The binder covers a mostly helical surface of a YCII-related domain-containing protein, where two arginines lie among a leucine, a proline and acidic side chains, with a loop glutamine at the edge. The binder is an antibody Fv, and its VH and VL chains are each numbered sequentially. Every structure and effect described here comes from a computational prediction, not a measurement.

Target sequence: MARFVVELVFGDNVDDRLAARPAHRDYLATLVDQGRLLVSGPYTDQSGAVLVYEVADEAELRELLAADPYTPAGVVAETRVHEWQTVMGSWLKD

Starting design: VH: QVQLVQSGAEVKKPGASVKVSCKASGYTFTHDQIHWVRQAPGQGLEWMGYIKPSRGSTKYNEKFKGKATMTSDTSASTAYMELSSLRSDDTAVYYCARLPSYSLDKTYWGQGTTVTVSS VL: DIVMTQSPSTLSASVGDRVTITCKASQSNNEDFAWYQQKPGKAPKLLISDVINLESGVPSRFSGSGSGTEFTLTISSLQPDDFATYFCQQSYENLWTFGQGTKLEIK

Computed backbone of the complex, before any changes:
């Protein structure tokens, strides 16, 4: 299993994003239930979001990003992906 | 056809307690949150808290801690809200509302239960 | 602890008027924000979720807008069925707060 930090940069159309957000949130909730999304949330200025995935490899990650309802809605201007190692943190207990 | 059907109106004396029920049908009761909201006569809506029936976990508005107790019975698909040590200013309509686990599902409200506290 | 402040508290208007109701949050709520309509003796009815998303069956004369801490409900051409009390609601992290309400009355 590999962990990936993903940063989404949102485009300028806030209304399109809010229209797609219910489906996006429901999709992410299924990934949480499957153990494939560890944490996610938008920046407080709503300019983008950070998501941490745990999946088999980058190929699986690319499939999950492509299936995100935000992708066909065209509301993500840029996606930044880094494979990540968790070393320490209070969330790592349990 | 999700439905939330609440118990009937109650008239109570100060110092008594009351337990309002909210029976759910048409969905899997254990997966959603059941919220409780009160509305005193001529007043706005006041959130009391919620219960997640799956684990019985609760979250209370601080104003109602020690006053309200939320429980559930998953075998009966019913949520309960009990008020203790009733005062005349507890006179209100009490609503239950379903917050679904999935955002694309609808939020539903019960019809409300009138609780009147008078001597 | 997000406080929702609605204005105005009472609004008098005529059929056909364009009306707006505003709601200010004490802090950002991640656009977890809704508008409700309530008529006497009835449970609140959800009109708009996520600031802009019209609930099924709600007339298109209702619209929502806003971001951050300021949100607006607009009724483009007021109908007789629209005279009611309106509440804003935030639900950030499933902790609900309602505005105090706006009573929309016939002028």
């Amino acid at each position: 299993m590999a962990r990936f930090v993903v940063e989404l940069v949102f485009g300028d159309n806030v209304d399109d994003r809010l229209a797609a957000r219910p489906a996006h949130r429901d999709y992410l909730a299924t990934l949480v239930d499957q153990g494939r999304l560890l944490v996610s949330g938008p920046y407080t200025d709503q300019s983008g979001a950070v998501l941490v995935y745990e999946v088999a490899d980058e190929a699986e990650l690319r499939e999950l990003l492509a299936a995100d309802p935000y992708t066909p809605a065209g509301v993500v201007a840029e996606t930044r992906v880094h494979e990540w190692q968790t070393v320490m943190g209070s969330w790592l207990k349990d | 056809q999700v439905q939330l059907v609440q118990s009937g109106a109650e008239v109570k004396k100060p110092g008594a307690s009351v337990k309002v029920s909210c029976k759910a049908s048409g969905y899997t009761f254990t997966h959603d949150q059941i919220h409780w909201v009160r509305q005193a006569p001529g007043q706005g809506l006041e959130w009391m808290g919620y219960i997640k029936p799956s684990r019985g976990s609760t979250k209370y508005n601080e104003k109602f801690k020690g006053k309200a107790t939320m429980t559930s019975d998953t075998s009966a698909s019913t949520a309960y809200m009990e008020l203790s040590s009733l005062r005349s200013d507890d006179t209100a309509v009490y609503y239950c509302a379903r917050l679904p686990s999935y955002s694309l599902d609808k939020t539903y409200w019960g019809q409300g239960t009138t609780v009147t506290v008078s001597s | 602890d997000i406080v929702m402040t609605q204005s105005p508290s009472t609004l008098s208007a005529s059929v056909g008027d364009r009306v707006t109701i505003t709601c200010k949050a004490s802090q950002s709520n991640n656009e977890d924000f809704a508008w409700y309509q309530q008529k006497p003796g009835k449970a609140p009815k959800l009109l708009i979720s996520d600031v802009i998303n019209l609930e099924s069956g709600v007339p298109s004369r209702f619209s929502g807008s806003g971001s951050g801490t300021e949100f607006t409900l607009t009724i483009s051409s007021l109908q007789p069925d629209d005279f009611a009390t309106y509440f804003c609601q935030q639900s950030y992290e499933n902790l609900w707060t309602f505005g105090q309400g706006t009573k929309l009355e016939i002028k």

Binder residues carry a VH or VL label, and unlabelled residues belong to the target. At the start, VL D32 and VL D50 form salt bridges with R21 and R25, neighbouring VL residues gather around L18, and CDR-H3 lies against P22, A23 and D26.

## Round 1: VH S103I and VL D50Y

VH S103 rests on P22 and hydrogen-bonds through its backbone to D26, while VL D50 pairs with R21 and R25. Changing them to isoleucine and tyrosine leaves the predicted hold on the target far looser than at the start.

No reliable pose emerges. Replacing an acid beside two arginines with a bulky ring is a plausible cause, although the isoleucine may contribute. The starting design remains the running best.

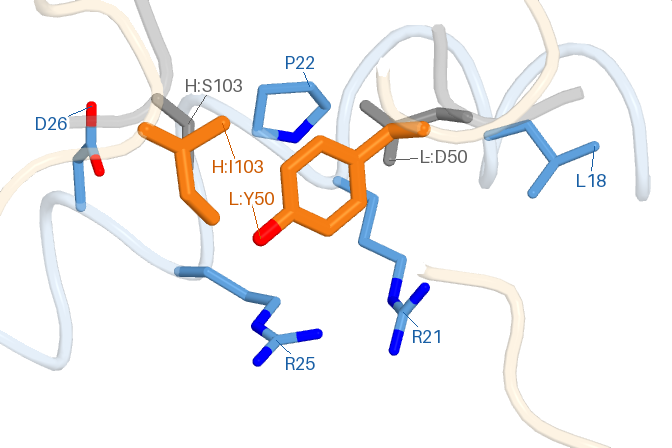
VL D50Y and VH S103I near L18, R21, P22, R25 and D26, with old side chains gray, new ones orange and target residues blue. Dashes in these pictures mark polar contacts in a single prediction; the discussion ignores those that don't recur across predictions.

## Round 2: VH T30S

VH T30S removes a methyl group from a CDR-H1 residue with no steady target contact. The predicted interaction is essentially unaffected. The serine makes no lasting contact either, which probably explains the result, and the change is not kept.

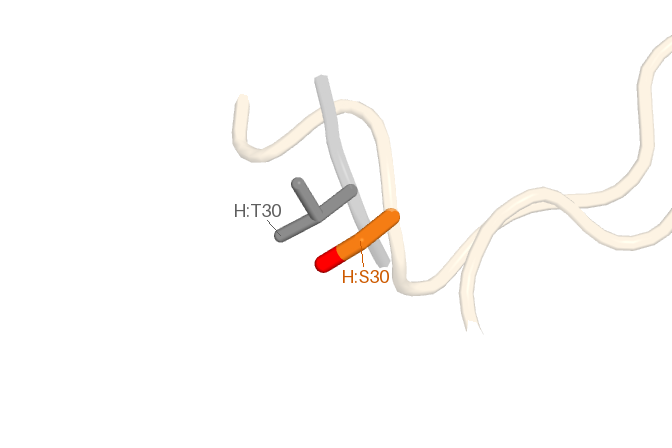
VH T30S, with no target residue close enough to draw.

## Round 3: VH P100L

VH P100, in CDR-H3, has no steady partner on the target. Leucine here leaves predicted binding about as it is.

The leucine also stays out of contact, but the interface shifts. Gains include a salt bridge from VH K106 to D26, while VH Y102 and VH S103 lose contacts with that same aspartate. These may cancel out, and the proline stays.

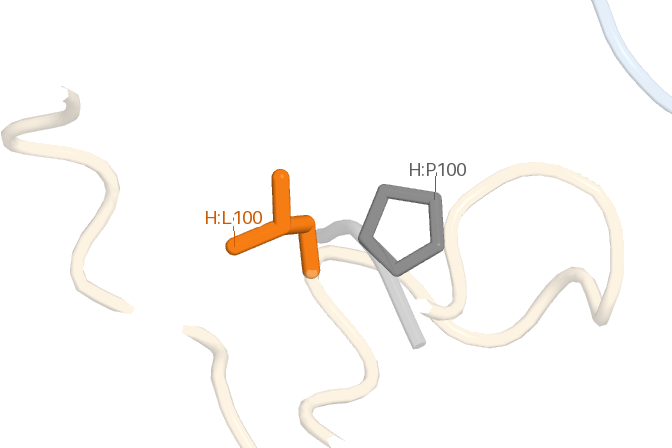
VH P100L, with no target residue in drawing range.

## Round 4: VH T30S and VL E55A

VH T30S returns alongside VL E55A in CDR-L2. Neither original residue touches the target steadily. The pair leaves the modelled hold tighter, and this variant becomes the running best.

Neither new residue makes steady contact. Elsewhere, VH H31 settles against D33 and VL N30 against Q46, while CDR-H3 loses contacts with P22 and D26. Since VH T30S alone is neutral, VL E55A seems responsible, by itself or in combination, through an indirect effect that the contacts do not explain.

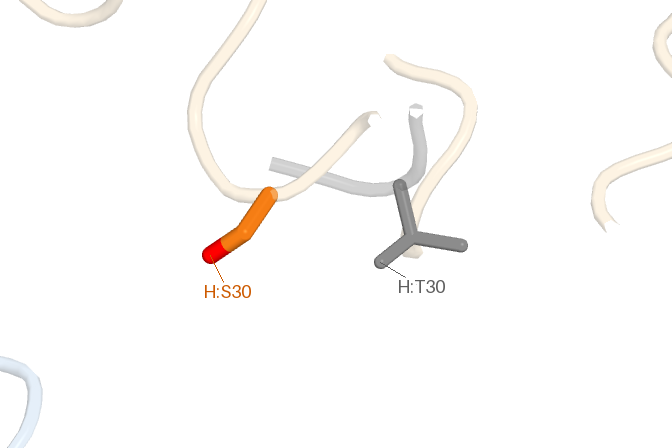
VH T30S, with the old binder laid onto the new pose and no target residue close enough to draw.

## Round 5: VH Y102Q and VL N53S

VH Y102 lies against R25 and A29, and VL N53 hydrogen-bonds to the backbone of L18. With glutamine and serine in their places, the predicted interaction suffers badly.

The variant has no dependable pose and is dropped. Glutamine lacks the ring's broad packing face, and serine may be too short to reach the backbone, so either could be at fault.

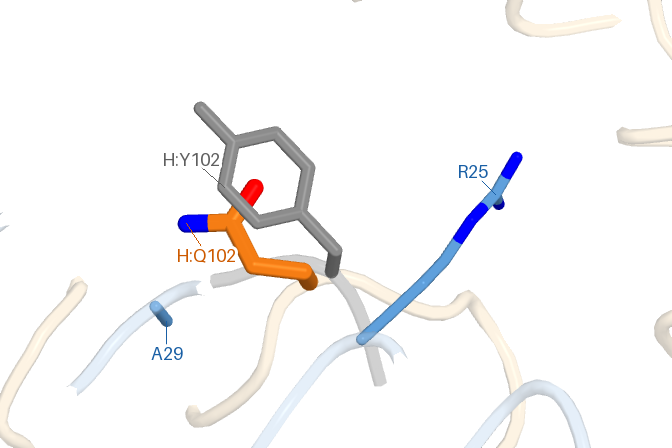
VH Y102Q beside R25 and A29.

## Round 6: VH H31Y and VH S101I

VH H31 touches and hydrogen-bonds to D33, whereas VH S101 has no steady contact. Tyrosine and isoleucine at these positions weaken predicted binding.

Neither new side chain engages the target, although VH S103 regains its bond to D26 and VL D50 its salt bridge with R25. The larger residues may fit poorly, but their effects cannot be separated. Both are discarded.

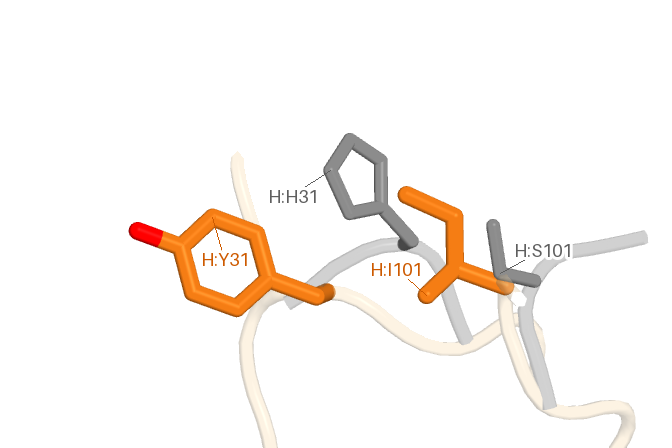
VH H31Y and VH S101I, with the old binder laid onto the new pose and no target residue in drawing range.

## Round 7: VL E31L and VL V51L

VL E31 rests on L18 and bonds through its backbone to R21, while VL V51 only grazes L18. Changing both to leucine leaves the computed hold about as it was.

Both leucines pack against L18, and VL L31 also meets Q46 and keeps the backbone bond. VL N29 gains a bond to Q46 as VL N30 loses contacts with R21 and Q46. The glutamate's charge appears dispensable, but the running best stays.

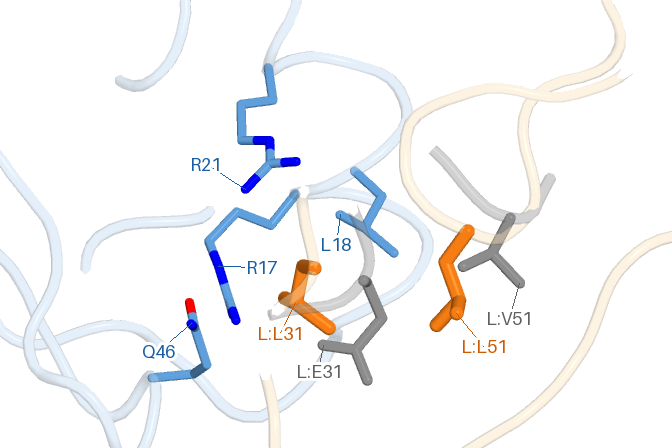
VL E31L and VL V51L among R17, L18, R21 and Q46.

## Round 8: VL N53W

VL N53W replaces the small amide that bonds to the backbone of L18 with a large indole. The predicted interaction suffers severely, and the change is rejected.

No trustworthy pose is found. This lone change shows that the position is sensitive, probably because reaching a target backbone requires a close approach that tryptophan's bulk prevents.

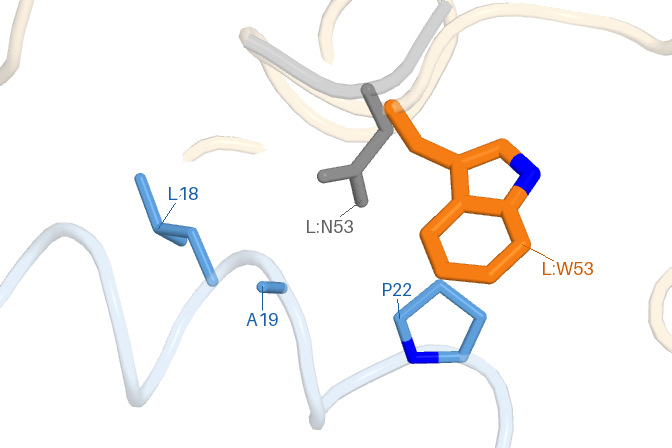
VL N53W beside L18, A19 and P22.

## Round 9: VH H31M and VL E31D

Methionine replaces VH H31, a partner of D33, and aspartate shortens VL E31, which contacts L18 and R21. Together they weaken computed binding and are not kept.

VH M31 only brushes D33. VL D31 keeps the backbone bond to R21 and adds a hydrogen bond to Q46, but leaves L18, and VL N30 stops packing against Q46. Poorer fit at either site could explain the loss.

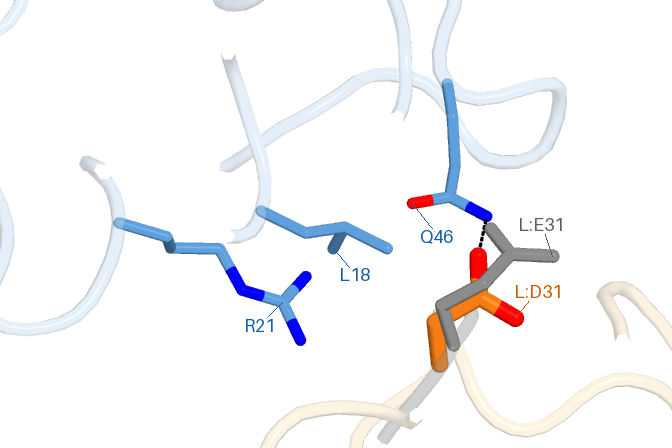
VL E31D with L18, R21 and Q46.

## Round 10: VH H31S and VL E31D

VL E31D is tried again beside L18 and R21, now with serine replacing VH H31 at D33. The expected hold stays about level with the running best, which is retained.

VH S31 has no steady contact, and VL D31 keeps both of the glutamate's contacts. The histidine's bond to D33 therefore seems expendable. Only VH position 31 differs from round 9, suggesting that a small polar residue suits it better than methionine.

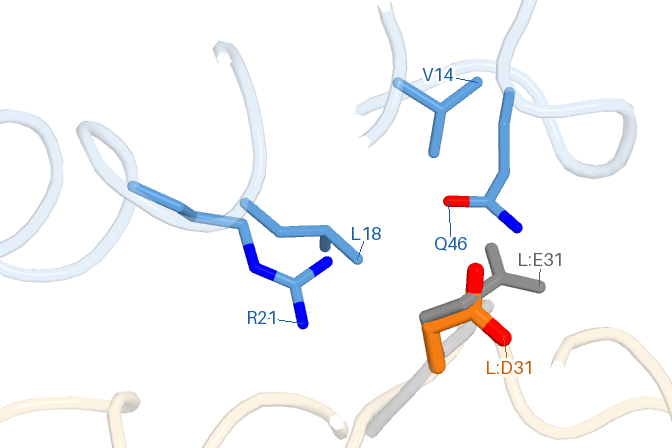
VL E31D with V14, L18, R21 and Q46.

## Round 11: VH P100L

VH P100, still without steady contact, again becomes leucine, this time in a binder carrying VH T30S and VL E55A. The predicted interaction benefits, giving a new running best.

The leucine itself stays off the target, but VH F29 now packs against A29. Removing proline's backbone constraint may let the loops settle differently. The same change is neutral in round 3, so its value appears to depend on the rest of the sequence.

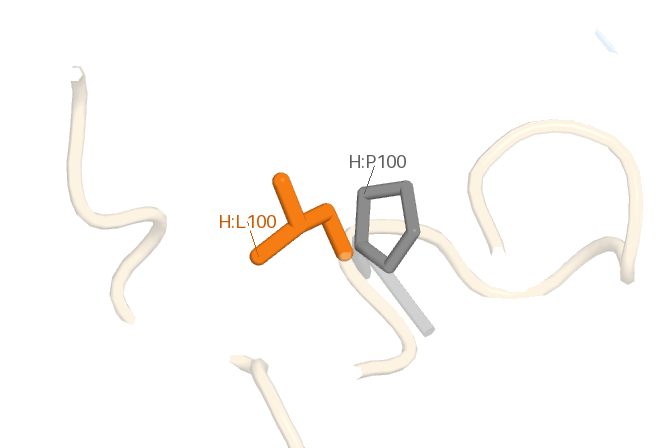
VH P100L, with no target residue near enough to show.

## Round 12: VH H31Y and VL S91D

VH H31 now touches V32 and bonds to D33, while VL S91 in CDR-L3 has no steady contact. Tyrosine and aspartate here greatly weaken predicted binding, and both are dropped.

Neither engages the target. VH F29, VH S30 and VH Y102 lose contacts, and VH K106 comes close to the like-charged R25. Both variants containing VH H31Y fare worse, which casts suspicion on its bulk without isolating it.

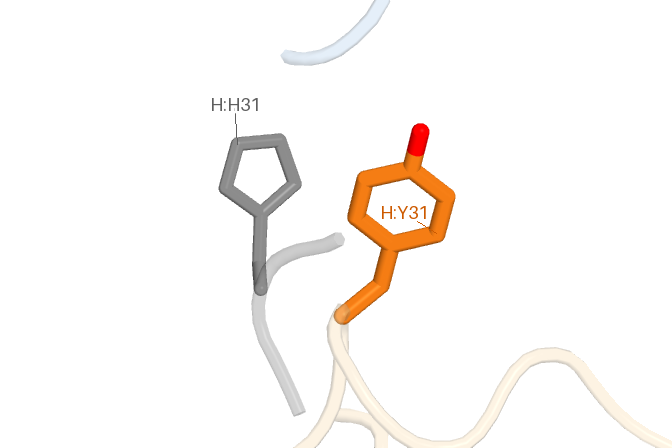
VH H31Y, with the old binder laid onto the new pose and no target residue near enough to show.

## Round 13: VH Y102D

VH Y102 packs against R25 and A29 and bonds to R25 through its backbone. Aspartate leaves the modelled hold far looser, so the tyrosine stays.

VH D102 hardly reaches R25, VH F29 leaves A29, and VH S103 loses its bond to R25. An acid might seem a natural partner for arginine, but this spot apparently needs the ring's packing more than an opposite charge.

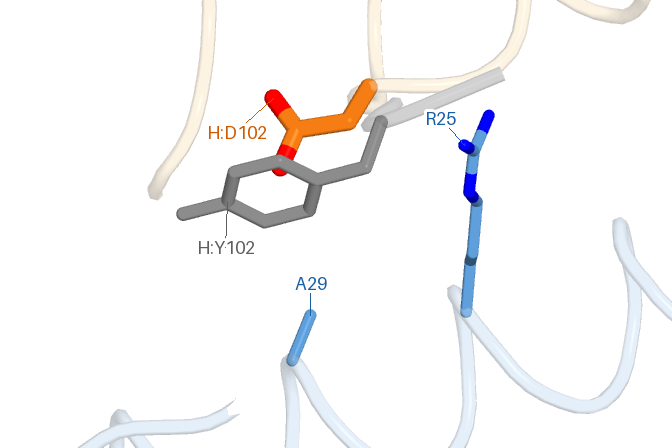
VH Y102D beside R25 and A29.

## Round 14: VL E31D and VL N53D

Aspartate replaces both VL E31, which contacts L18 and R21, and VL N53, which bonds to the L18 backbone. The computed interaction suffers heavily, and the pair is discarded.

There is no reliable pose to inspect. Because VL E31D is tolerated in round 10, VL N53D is the likelier cause. Aspartate matches asparagine in size but cannot donate a hydrogen bond to a backbone carbonyl.

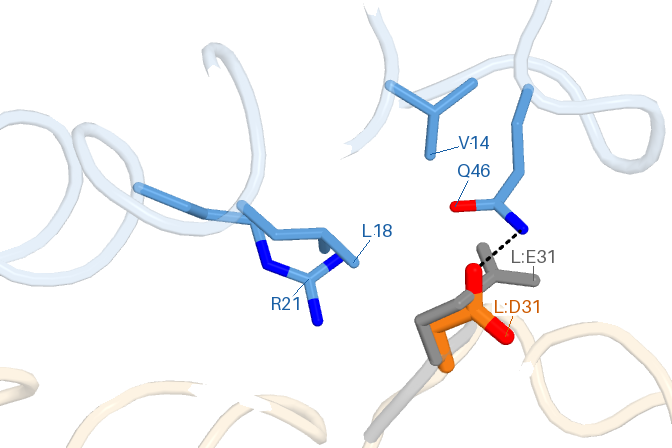
VL E31D near V14, L18, R21 and Q46.

## Round 15: VH S30R and VH D105Y

In the running best, VH S30 hydrogen-bonds to D33, and VH D105 rests on P22 close to the like-charged D26. Arginine and tyrosine in their places strengthen predicted binding, and both are carried forward.

VH Y105 packs against P22 and D26 and hydrogen-bonds to D26, which also gains a bond from VH S101. VH R30 only skims D33. Replacing charge repulsion with packing and a hydrogen bond is a likely explanation, though neither change is tested alone.

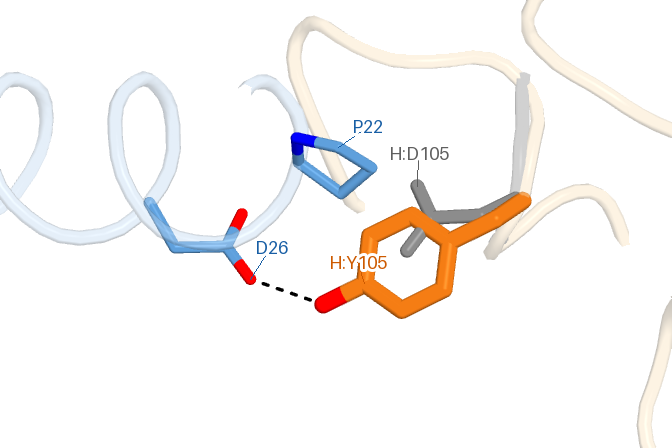
VH D105Y beside P22 and D26.

## Round 16: VH S101G and VL D50N

VH S101 bonds to D26, while VL D50 forms a salt bridge with R21 and touches P22. Glycine and asparagine leave the predicted hold far looser and are rejected.

VH G101 loses D26, and VL N50 offers R21 only a hydrogen bond. VH Y102 and VH S103 also lose contacts. New salt bridges from VL E31 apparently cannot make up for the missing hydroxyl, the missing charge, or both.

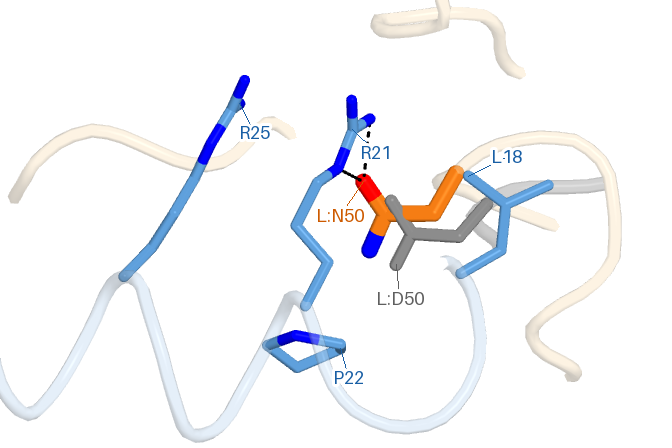
VL D50N among L18, R21, P22 and R25.

## Round 17: VH Y102D and VL N30D

Aspartate replaces VH Y102, which lies on R25 and A29, and VL N30, which bonds to R21 and Q46. The predicted interaction suffers greatly, and the running best stands.

VH D102 keeps only the backbone bond to R25, VL D30 scarcely reaches Q46, and VH S101 and VH S103 lose contacts. Given round 13, losing the ring may be enough to explain this, so the cost of VL N30D remains uncertain.

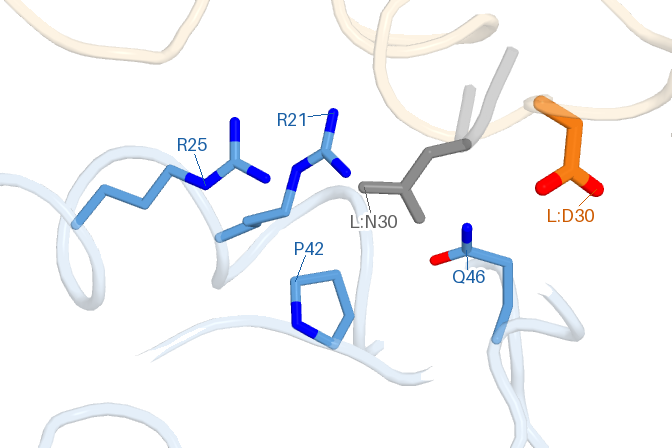
VL N30D with R21, R25, P42 and Q46.

## What the predictions favor

The best design overall comes from round 15 and is predicted to bind far better than the start, with a confidently modelled interface. Its net changes are VH T30R, VH P100L, VH D105Y and VL E55A.

Final design: VH: QVQLVQSGAEVKKPGASVKVSCKASGYTFRHDQIHWVRQAPGQGLEWMGYIKPSRGSTKYNEKFKGKATMTSDTSASTAYMELSSLRSDDTAVYYCARLLSYSLYKTYWGQGTTVTVSS VL: DIVMTQSPSTLSASVGDRVTITCKASQSNNEDFAWYQQKPGKAPKLLISDVINLASGVPSRFSGSGSGTEFTLTISSLQPDDFATYFCQQSYENLWTFGQGTKLEIK

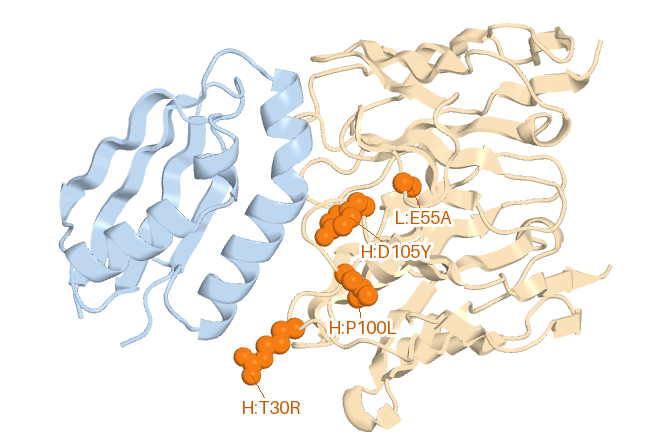
The final complex, with the target pale blue, the binder pale orange and side chains that differ from the start as orange spheres.

On VL, the predictions favor acids at positions 32 and 50 facing the R21 and R25 pair, nonpolar side chains at 51 and 52 against L18, and asparagine at 53 to reach the L18 backbone. VL N30 links R21 and Q46, while VL position 31 bonds through its backbone and seems more tolerant.

On VH, they favor tyrosine at 102 over R25 and A29, and tyrosine at 105 over P22 and D26. Hydrogen-bond donors and positive charge suit D26, as supplied by VH S101, VH Y105 and VH K106. Histidine or serine appears acceptable at VH position 31. Residues without steady contact, such as VH L100 and VL A55, can help in a suitable background.

The predictions argue most directly against aspartate at VH 102 and tryptophan at VL 53. Paired changes also suggest avoiding other replacements of VL N53, loss of the charge at VL 50, large hydrophobic residues at VH 31, and an acid beside D26.